Side-chain swaps in a minibinder against pyridoxamine 5'-phosphate oxidase

The target was pyridoxamine 5'-phosphate oxidase from an unclassified Frigoribacterium.

Target sequence: MTRDDCWRQLRRGHFGRLAMGRGPSIEIFPINYTADGQTIFLRTSVGTKTALVGASPWVGFEIDGVDDGWTWSVVVKGPLRRLVTSADLEVASELDLRSAAPGTKDQLMSIDAVSVTGRRFRSLL

Starting binder sequence: NNMEARIRIKKVKNKLGEPAIFLEVSIKKGGEWYNFFFLVKRKDIKSKKKQEEIIEKILKRIRRRLGPEDFDEEDMKEVRKLVKEVFDYVLQ

Folding the sequences together gives this model.
Amino acid sequence: MTRDDCWRQLRRGHFGRLAMGRGPSIEIFPINYTADGQTIFLRTSVGTKTALVGASPWVGFEIDGVDDGWTWSVVVKGPLRRLVTSADLEVASELDLRSAAPGTKDQLMSIDAVSVTGRRFRSLL
Amino acid sequence: NNMEARIRIKKVKNKLGEPAIFLEVSIKKGGEWYNFFFLVKRKDIKSKKKQEEIIEKILKRIRRRLGPEDFDEEDMKEVRKLVKEVFDYVLQ
Repeated sequence: MTRDDCWRQLRRGHFGRLAMGRGPSIEIFPINYTADGQTIFLRTSVGTKTALVGASPWVGFEIDGVDDGWTWSVVVKGPLRRLVTSADLEVASELDLRSAAPGTKDQLMSIDAVSVTGRRFRSLL
Repeated sequence: NNMEARIRIKKVKNKLGEPAIFLEVSIKKGGEWYNFFFLVKRKDIKSKKKQEEIIEKILKRIRRRLGPEDFDEEDMKEVRKLVKEVFDYVLQ
């Protein structure tokens, strides 16, 4: 898949999987998102402690699907951070975002897409 | 009416350093939550005319996203009332 193909799928979707490290283990969370530019926007309580001031842990974010007998997947990697500055809030005010039930600890977060890789294979369904 | 609405606010400053409210309006319809975000100057909430313009902008954006069947006139009235209550709280 080309970079443009990957971003086309990212902009179409609204649900994916966030993967992040915690010591020797990796945690994976289902999550709603919005893609805009080269950025993935999320609302979650997950990773808020590790994304505190001065810490932007690298995470993985994955989406997949099936189109016309083709199975595809897209993986995004990059730093996860909170949206806290005035500039961040201006950008956020232009977004709409699906989610699970809003929790009191949920924060607006972003992933800068430093790495975007896509794979596609013929489905034998 | 099967709509559920929640509003959260945070006191912030805009890019010009002016006092503002970051407003999150969350609407549950059809088993899913839709979240809308607005950055509103505090001085505009104090103005009755500008406050009404902000409320109409909020309702129009939600209705554009959900459509008239999923955000009808009754839903709009309910969210309008809730936003006004939040703005009254902010001005206390």

All structures and binding effects described here came from computer predictions, not laboratory measurements.

The first design, S26P + F37Q, was predicted to be severely damaging, and no reliable complex emerged. On the binder's third strand, Phe37 had rested against target Leu108, a hydrophobic partner ill suited to glutamine. Binder Ser26 had only grazed the target, but proline can disrupt a strand, so either swap could have been responsible.

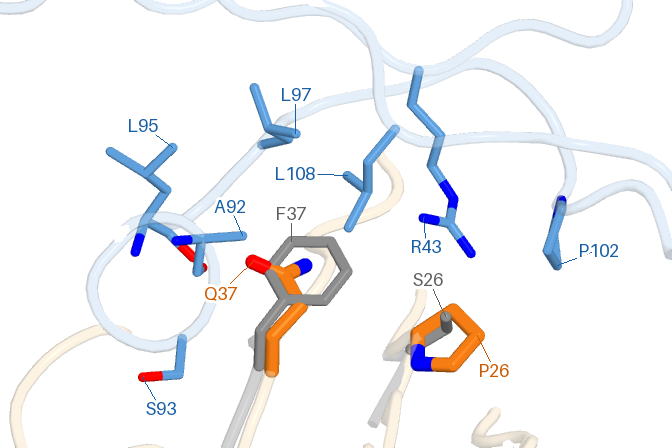
S26P + F37Q near target Arg43, Leu97, Pro102 and Leu108, with old side chains gray, new ones orange and target residues blue. Here and below, any dashes link polar atoms that lie close in one sampled model; a bond that most other predictions lack is treated as absent in the text.

I62V was predicted to be tolerated, with essentially no change. Neither side chain at this position in the binder's second helix made lasting contact with the target. The starting sequence remained the template.

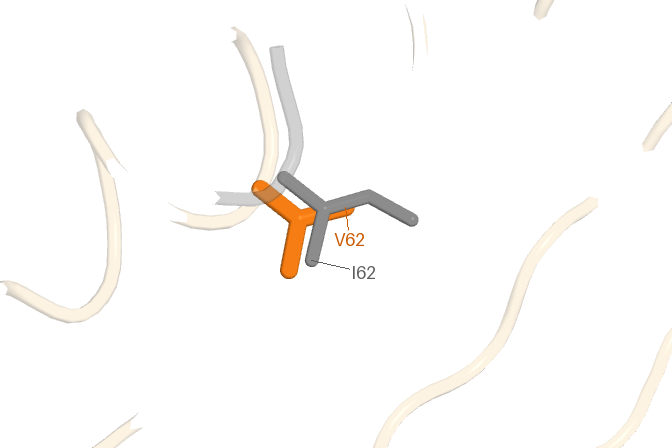
I62V, with no target residue near enough to draw.

With I9K + N35I + R42K, the modelled interaction got stronger. Binder Asn35, on the third strand, had hydrogen-bonded to target Arg43, Ser99 and Leu97. Isoleucine kept only the backbone pairing with Leu97 and packed against Arg43, suggesting that nonpolar contact could replace the side-chain bonds. Binder positions 9 and 42 had no persistent target contacts, though their contribution could not be excluded. This design became the template.

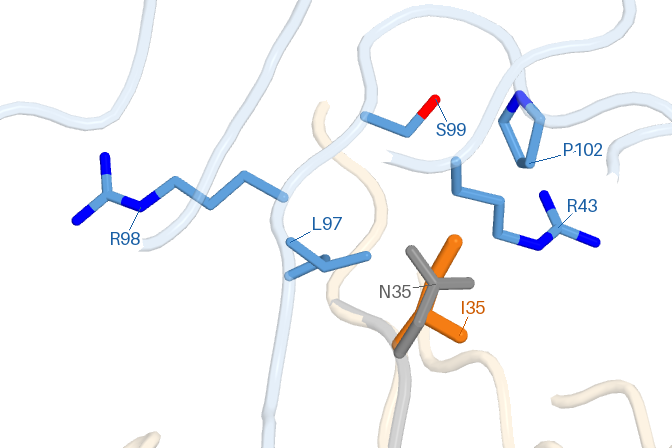
N35I beside target Arg43, Leu97 and Ser99.

K49E left predicted binding about the same. The swap reversed a charge in the binder's second helix, where neither residue engaged the target steadily, and it was not kept.

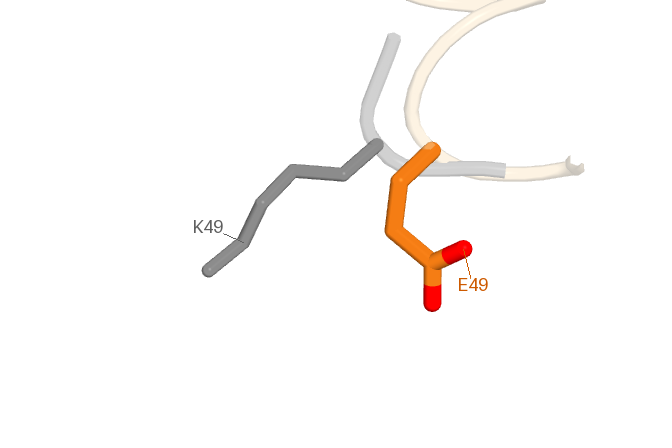
K49E, with no target residue within drawing range.

N14L + E24K + F38D was predicted to destabilize the complex greatly, leaving no trustworthy arrangement of the chains. Binder Glu24, on the second strand, had formed a salt bridge with target Arg43, which lysine would be expected to repel. Binder Asn14 had bonded to target Ser86 through its backbone, while Phe38 had scarcely reached the target and may have mattered more to the fold. The effects could not be separated.

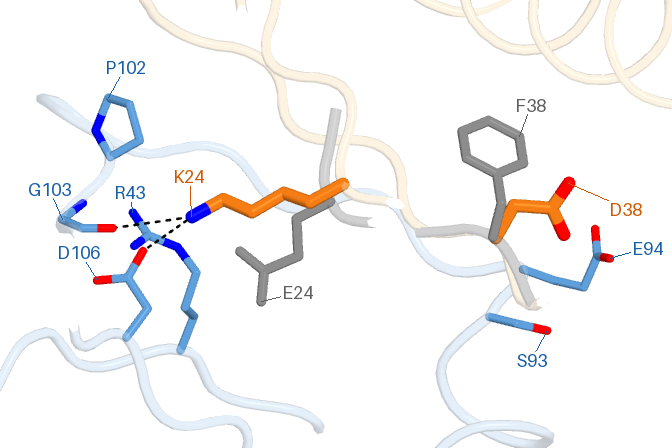
E24K + F38D near target Arg43, Ser93 and Glu94.

F36S was predicted to be advantageous. On the binder's third strand, phenylalanine had lain against target Asp96, and serine hydrogen-bonded to it instead. Binder Arg61 also gained a salt bridge to Asp96, and binder Ile35 packed against target Leu97. The exposed carboxylate probably preferred polar partners to an aromatic ring. Ser36 joined the template.

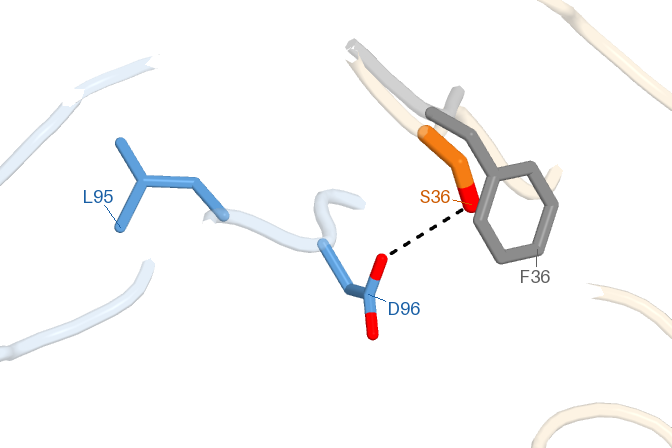
F36S next to target Leu95 and Asp96.

R6W + E24D was predicted to bind worse. On the binder's first strand, tryptophan settled against target Pro102, which arginine had only brushed. Binder Asp24 kept the salt bridge to target Arg43 but lost the packing that the longer glutamate had provided. That shortening may have hurt, although the cost could also have come from Trp6.

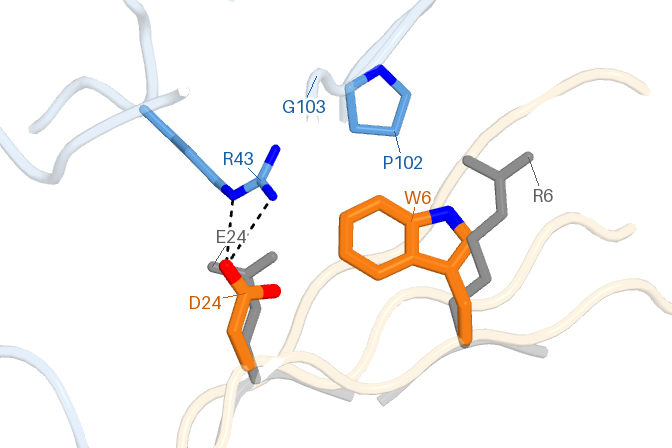
R6W + E24D with target Arg43, Pro102 and Gly103.

For F37G + F38H, the modelled interaction became far weaker, with no dependable binding position. Binder Phe37 had covered target Ser93, Leu95, Leu97 and Leu108, and glycine left nothing to fill this largely hydrophobic patch. That seemed the likeliest cause, though replacing binder Phe38, which hardly met the target, might also have disturbed the fold.

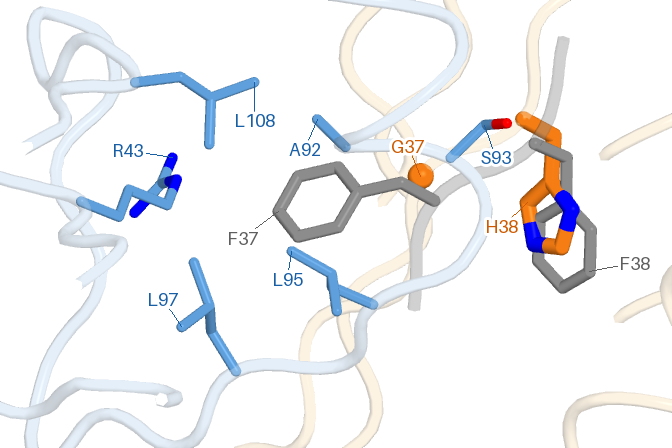
F37G + F38H near target Ser93, Leu95, Leu97 and Leu108.

L39Y was predicted to be damaging. Leucine, on the binder's third strand, had packed against target Glu90. Tyrosine extended to Leu89 and Ser86 of the same target helix and hydrogen-bonded to Ser86. However, binder Val12 lost Leu89, and the backbones of binder Lys13 and Asn14 lost Ser86. The larger ring apparently made its contacts at the first strand's expense.

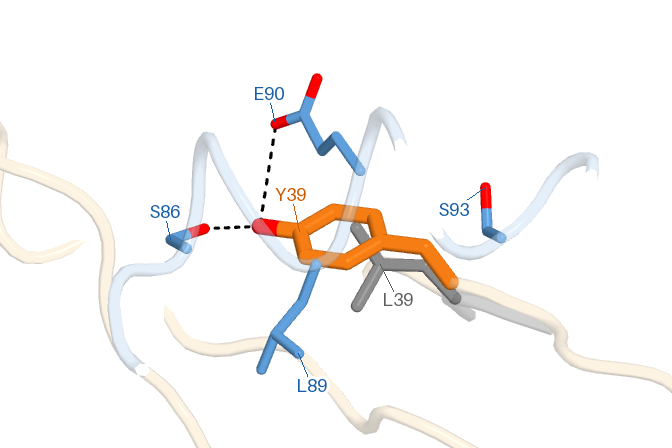
L39Y against target Ser86, Leu89 and Glu90.

R61N was predicted to destabilize the complex sharply. From the binder's second helix, Arg61 had hydrogen-bonded to the backbone of target Ser93, Glu94 and Leu95 and formed a salt bridge with Asp96. Asparagine held none of these contacts. The end of this target helix and the following loop evidently suited a long, positively charged hydrogen-bond donor.

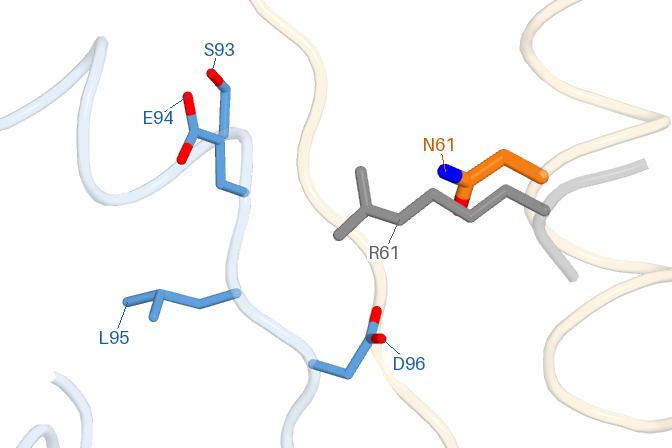
R61N facing target Ser93, Glu94, Leu95 and Asp96.

F22L + I35E was predicted to bind far worse and yielded no credible complex. Binder Phe22, on the second strand, had packed against target Leu89, Ala92, Ser93 and Leu108, and leucine offered less surface. Glutamate at binder position 35 put a charge where isoleucine had packed against target Arg43 and Leu97. Burying it might have been costly despite the nearby arginine, but neither swap was isolated.

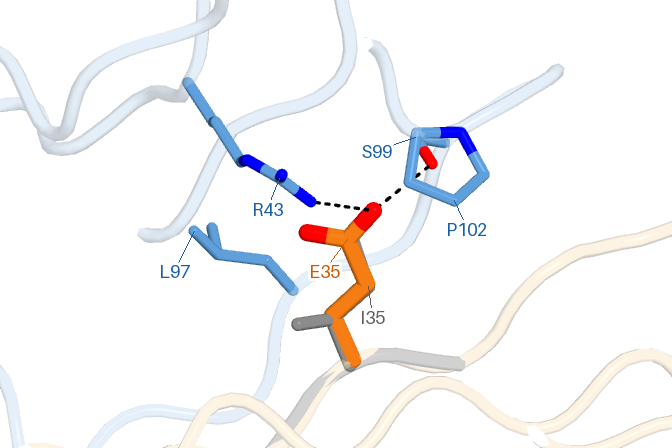
I35E near target Arg43, Leu97 and Ser99.

Under F22L + Y34A, the modelled interaction also weakened greatly. Binder Leu22 only skimmed target Leu89 and Leu108. On the binder's third strand, Tyr34 had lain against target Arg98, a contact alanine could not keep. Both swaps removed aromatic packing, and either could have driven the loss.

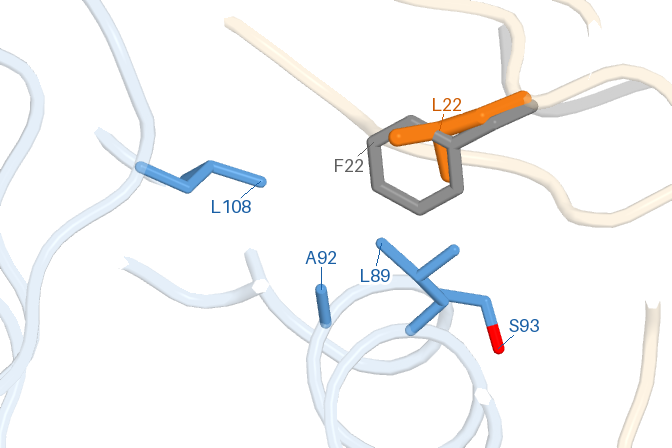
F22L opposite target Leu89, Ala92, Ser93 and Leu108.

F37Y + L39H + R65K was predicted to be strongly damaging. Binder Tyr37 kept the packing of phenylalanine and added hydrogen bonds to target Arg43 and the Leu95 backbone. Binder His39 reached target Leu89 as well as Glu90, while binder Asn14 lost its bond to Ser86, as it had with Tyr39. In the binder's second helix, Lys65 stayed against target Asp96 but lacked arginine's bond to the Leu97 backbone. The contacts did not single out a cause.

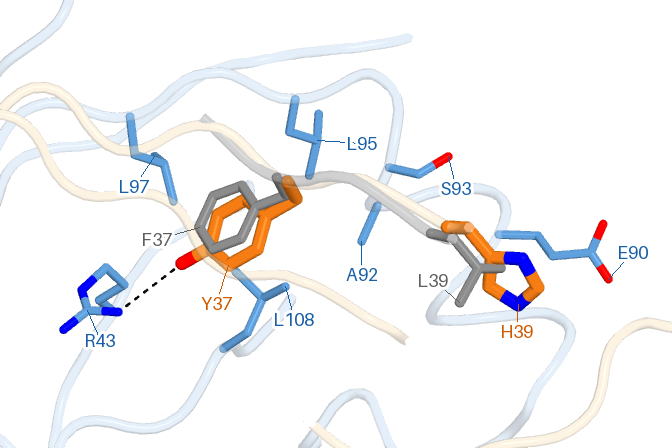
F37Y + L39H among target Arg43, Glu90, Leu95, Leu97 and Leu108.

E32K + I35N + R65K was predicted to bind much worse. Binder Glu32, on the third strand, had formed a salt bridge with target Arg98, and lysine replaced it with a like-charge encounter. Binder Asn35 recovered its original hydrogen bonds but gave up packing against target Arg43, and binder Lys65 again missed the Leu97 backbone. Repulsion was a plausible contributor, though the swaps were not tested apart.

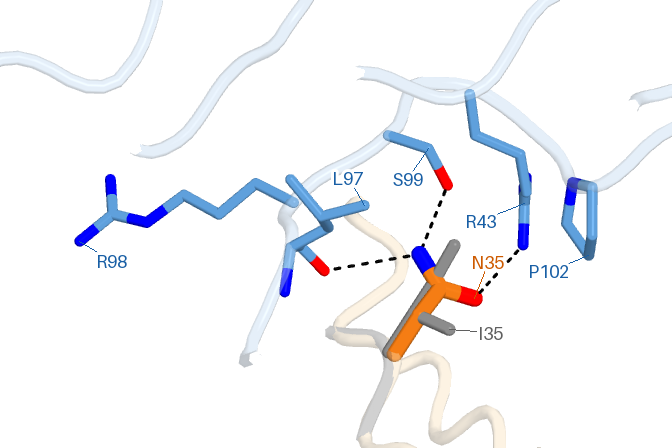
I35N alongside target Arg43, Leu97 and Ser99.

E32D + F37W was predicted to stabilize the complex. Binder Asp32 preserved both the packing and the salt bridge with target Arg98. Binder Trp37 no longer packed against target Ser93 but still covered Leu95, Leu97 and Leu108. The larger ring may have filled this patch more fully, although the contacts did not clearly explain the gain. Both swaps entered the template.

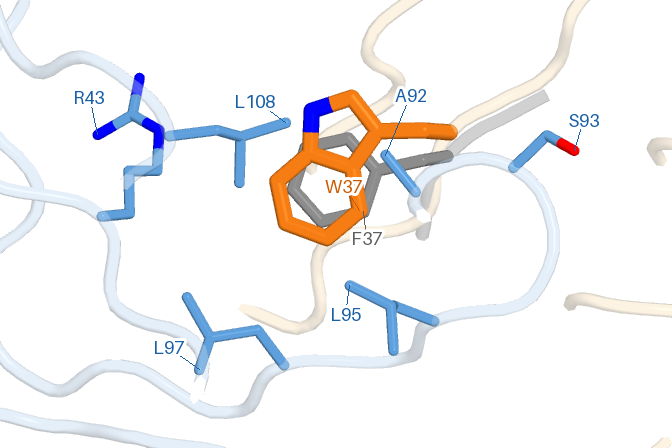
F37W against target Leu95, Leu97 and Leu108.

With K13Y + F22W, the modelled interaction got weaker. Binder position 13, on the first strand, kept its hydrogen bond to target Ser86, as suited a contact made through the backbone. Binder Trp22 retained target Leu89 and Ala92 but exchanged Leu108 for Ser93. It may have fitted less well than phenylalanine, though Tyr13 could have contributed. The template was unchanged.

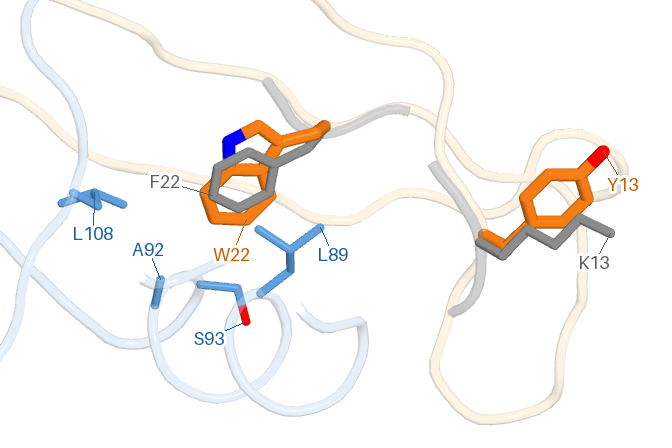
K13Y + F22W near target Leu89, Ala92, Ser93 and Leu108.

The best design overall carried I9K + E32D + N35I + F36S + F37W + R42K. It was predicted to bind far better than the starting binder, with a confidently modelled interface.

Final binder sequence: NNMEARIRKKKVKNKLGEPAIFLEVSIKKGGDWYISWFLVKKKDIKSKKKQEEIIEKILKRIRRRLGPEDFDEEDMKEVRKLVKEVFDYVLQ

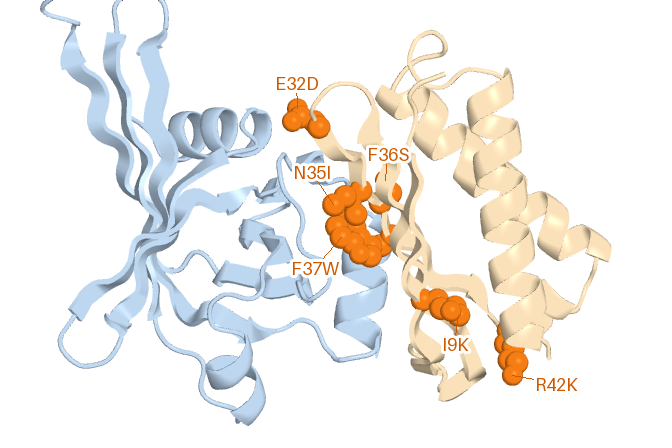
The whole final complex, with the target pale blue, the binder pale orange and side chains differing from the start as orange spheres.

The predictions favored a binder whose third strand paired with the backbone of target Leu97 and Ser99, with nonpolar side chains covering the adjoining surface. These were Ile35 against target Arg43 and Leu97, Trp37 over the target's leucine patch, and Phe22 against target Leu89, Ala92 and Leu108. Around them, the favored binder offered Glu24 to target Arg43, an acidic residue at 32 and Tyr34 to target Arg98, and Ser36, Arg61 and Arg65 to target Asp96 and the nearby backbone. Leucine at binder position 39 left room for the first strand to meet target Ser86 and Leu89.

Single swaps argued most directly for a small hydrogen-bonding residue at binder position 36, for arginine at 61 and against a bulky ring at 39. On the less certain evidence of combined swaps, the predictions disfavored lysines facing the target's arginines, lysine at 65, small or polar residues at 37, and replacing the binder's Phe22 or Tyr34.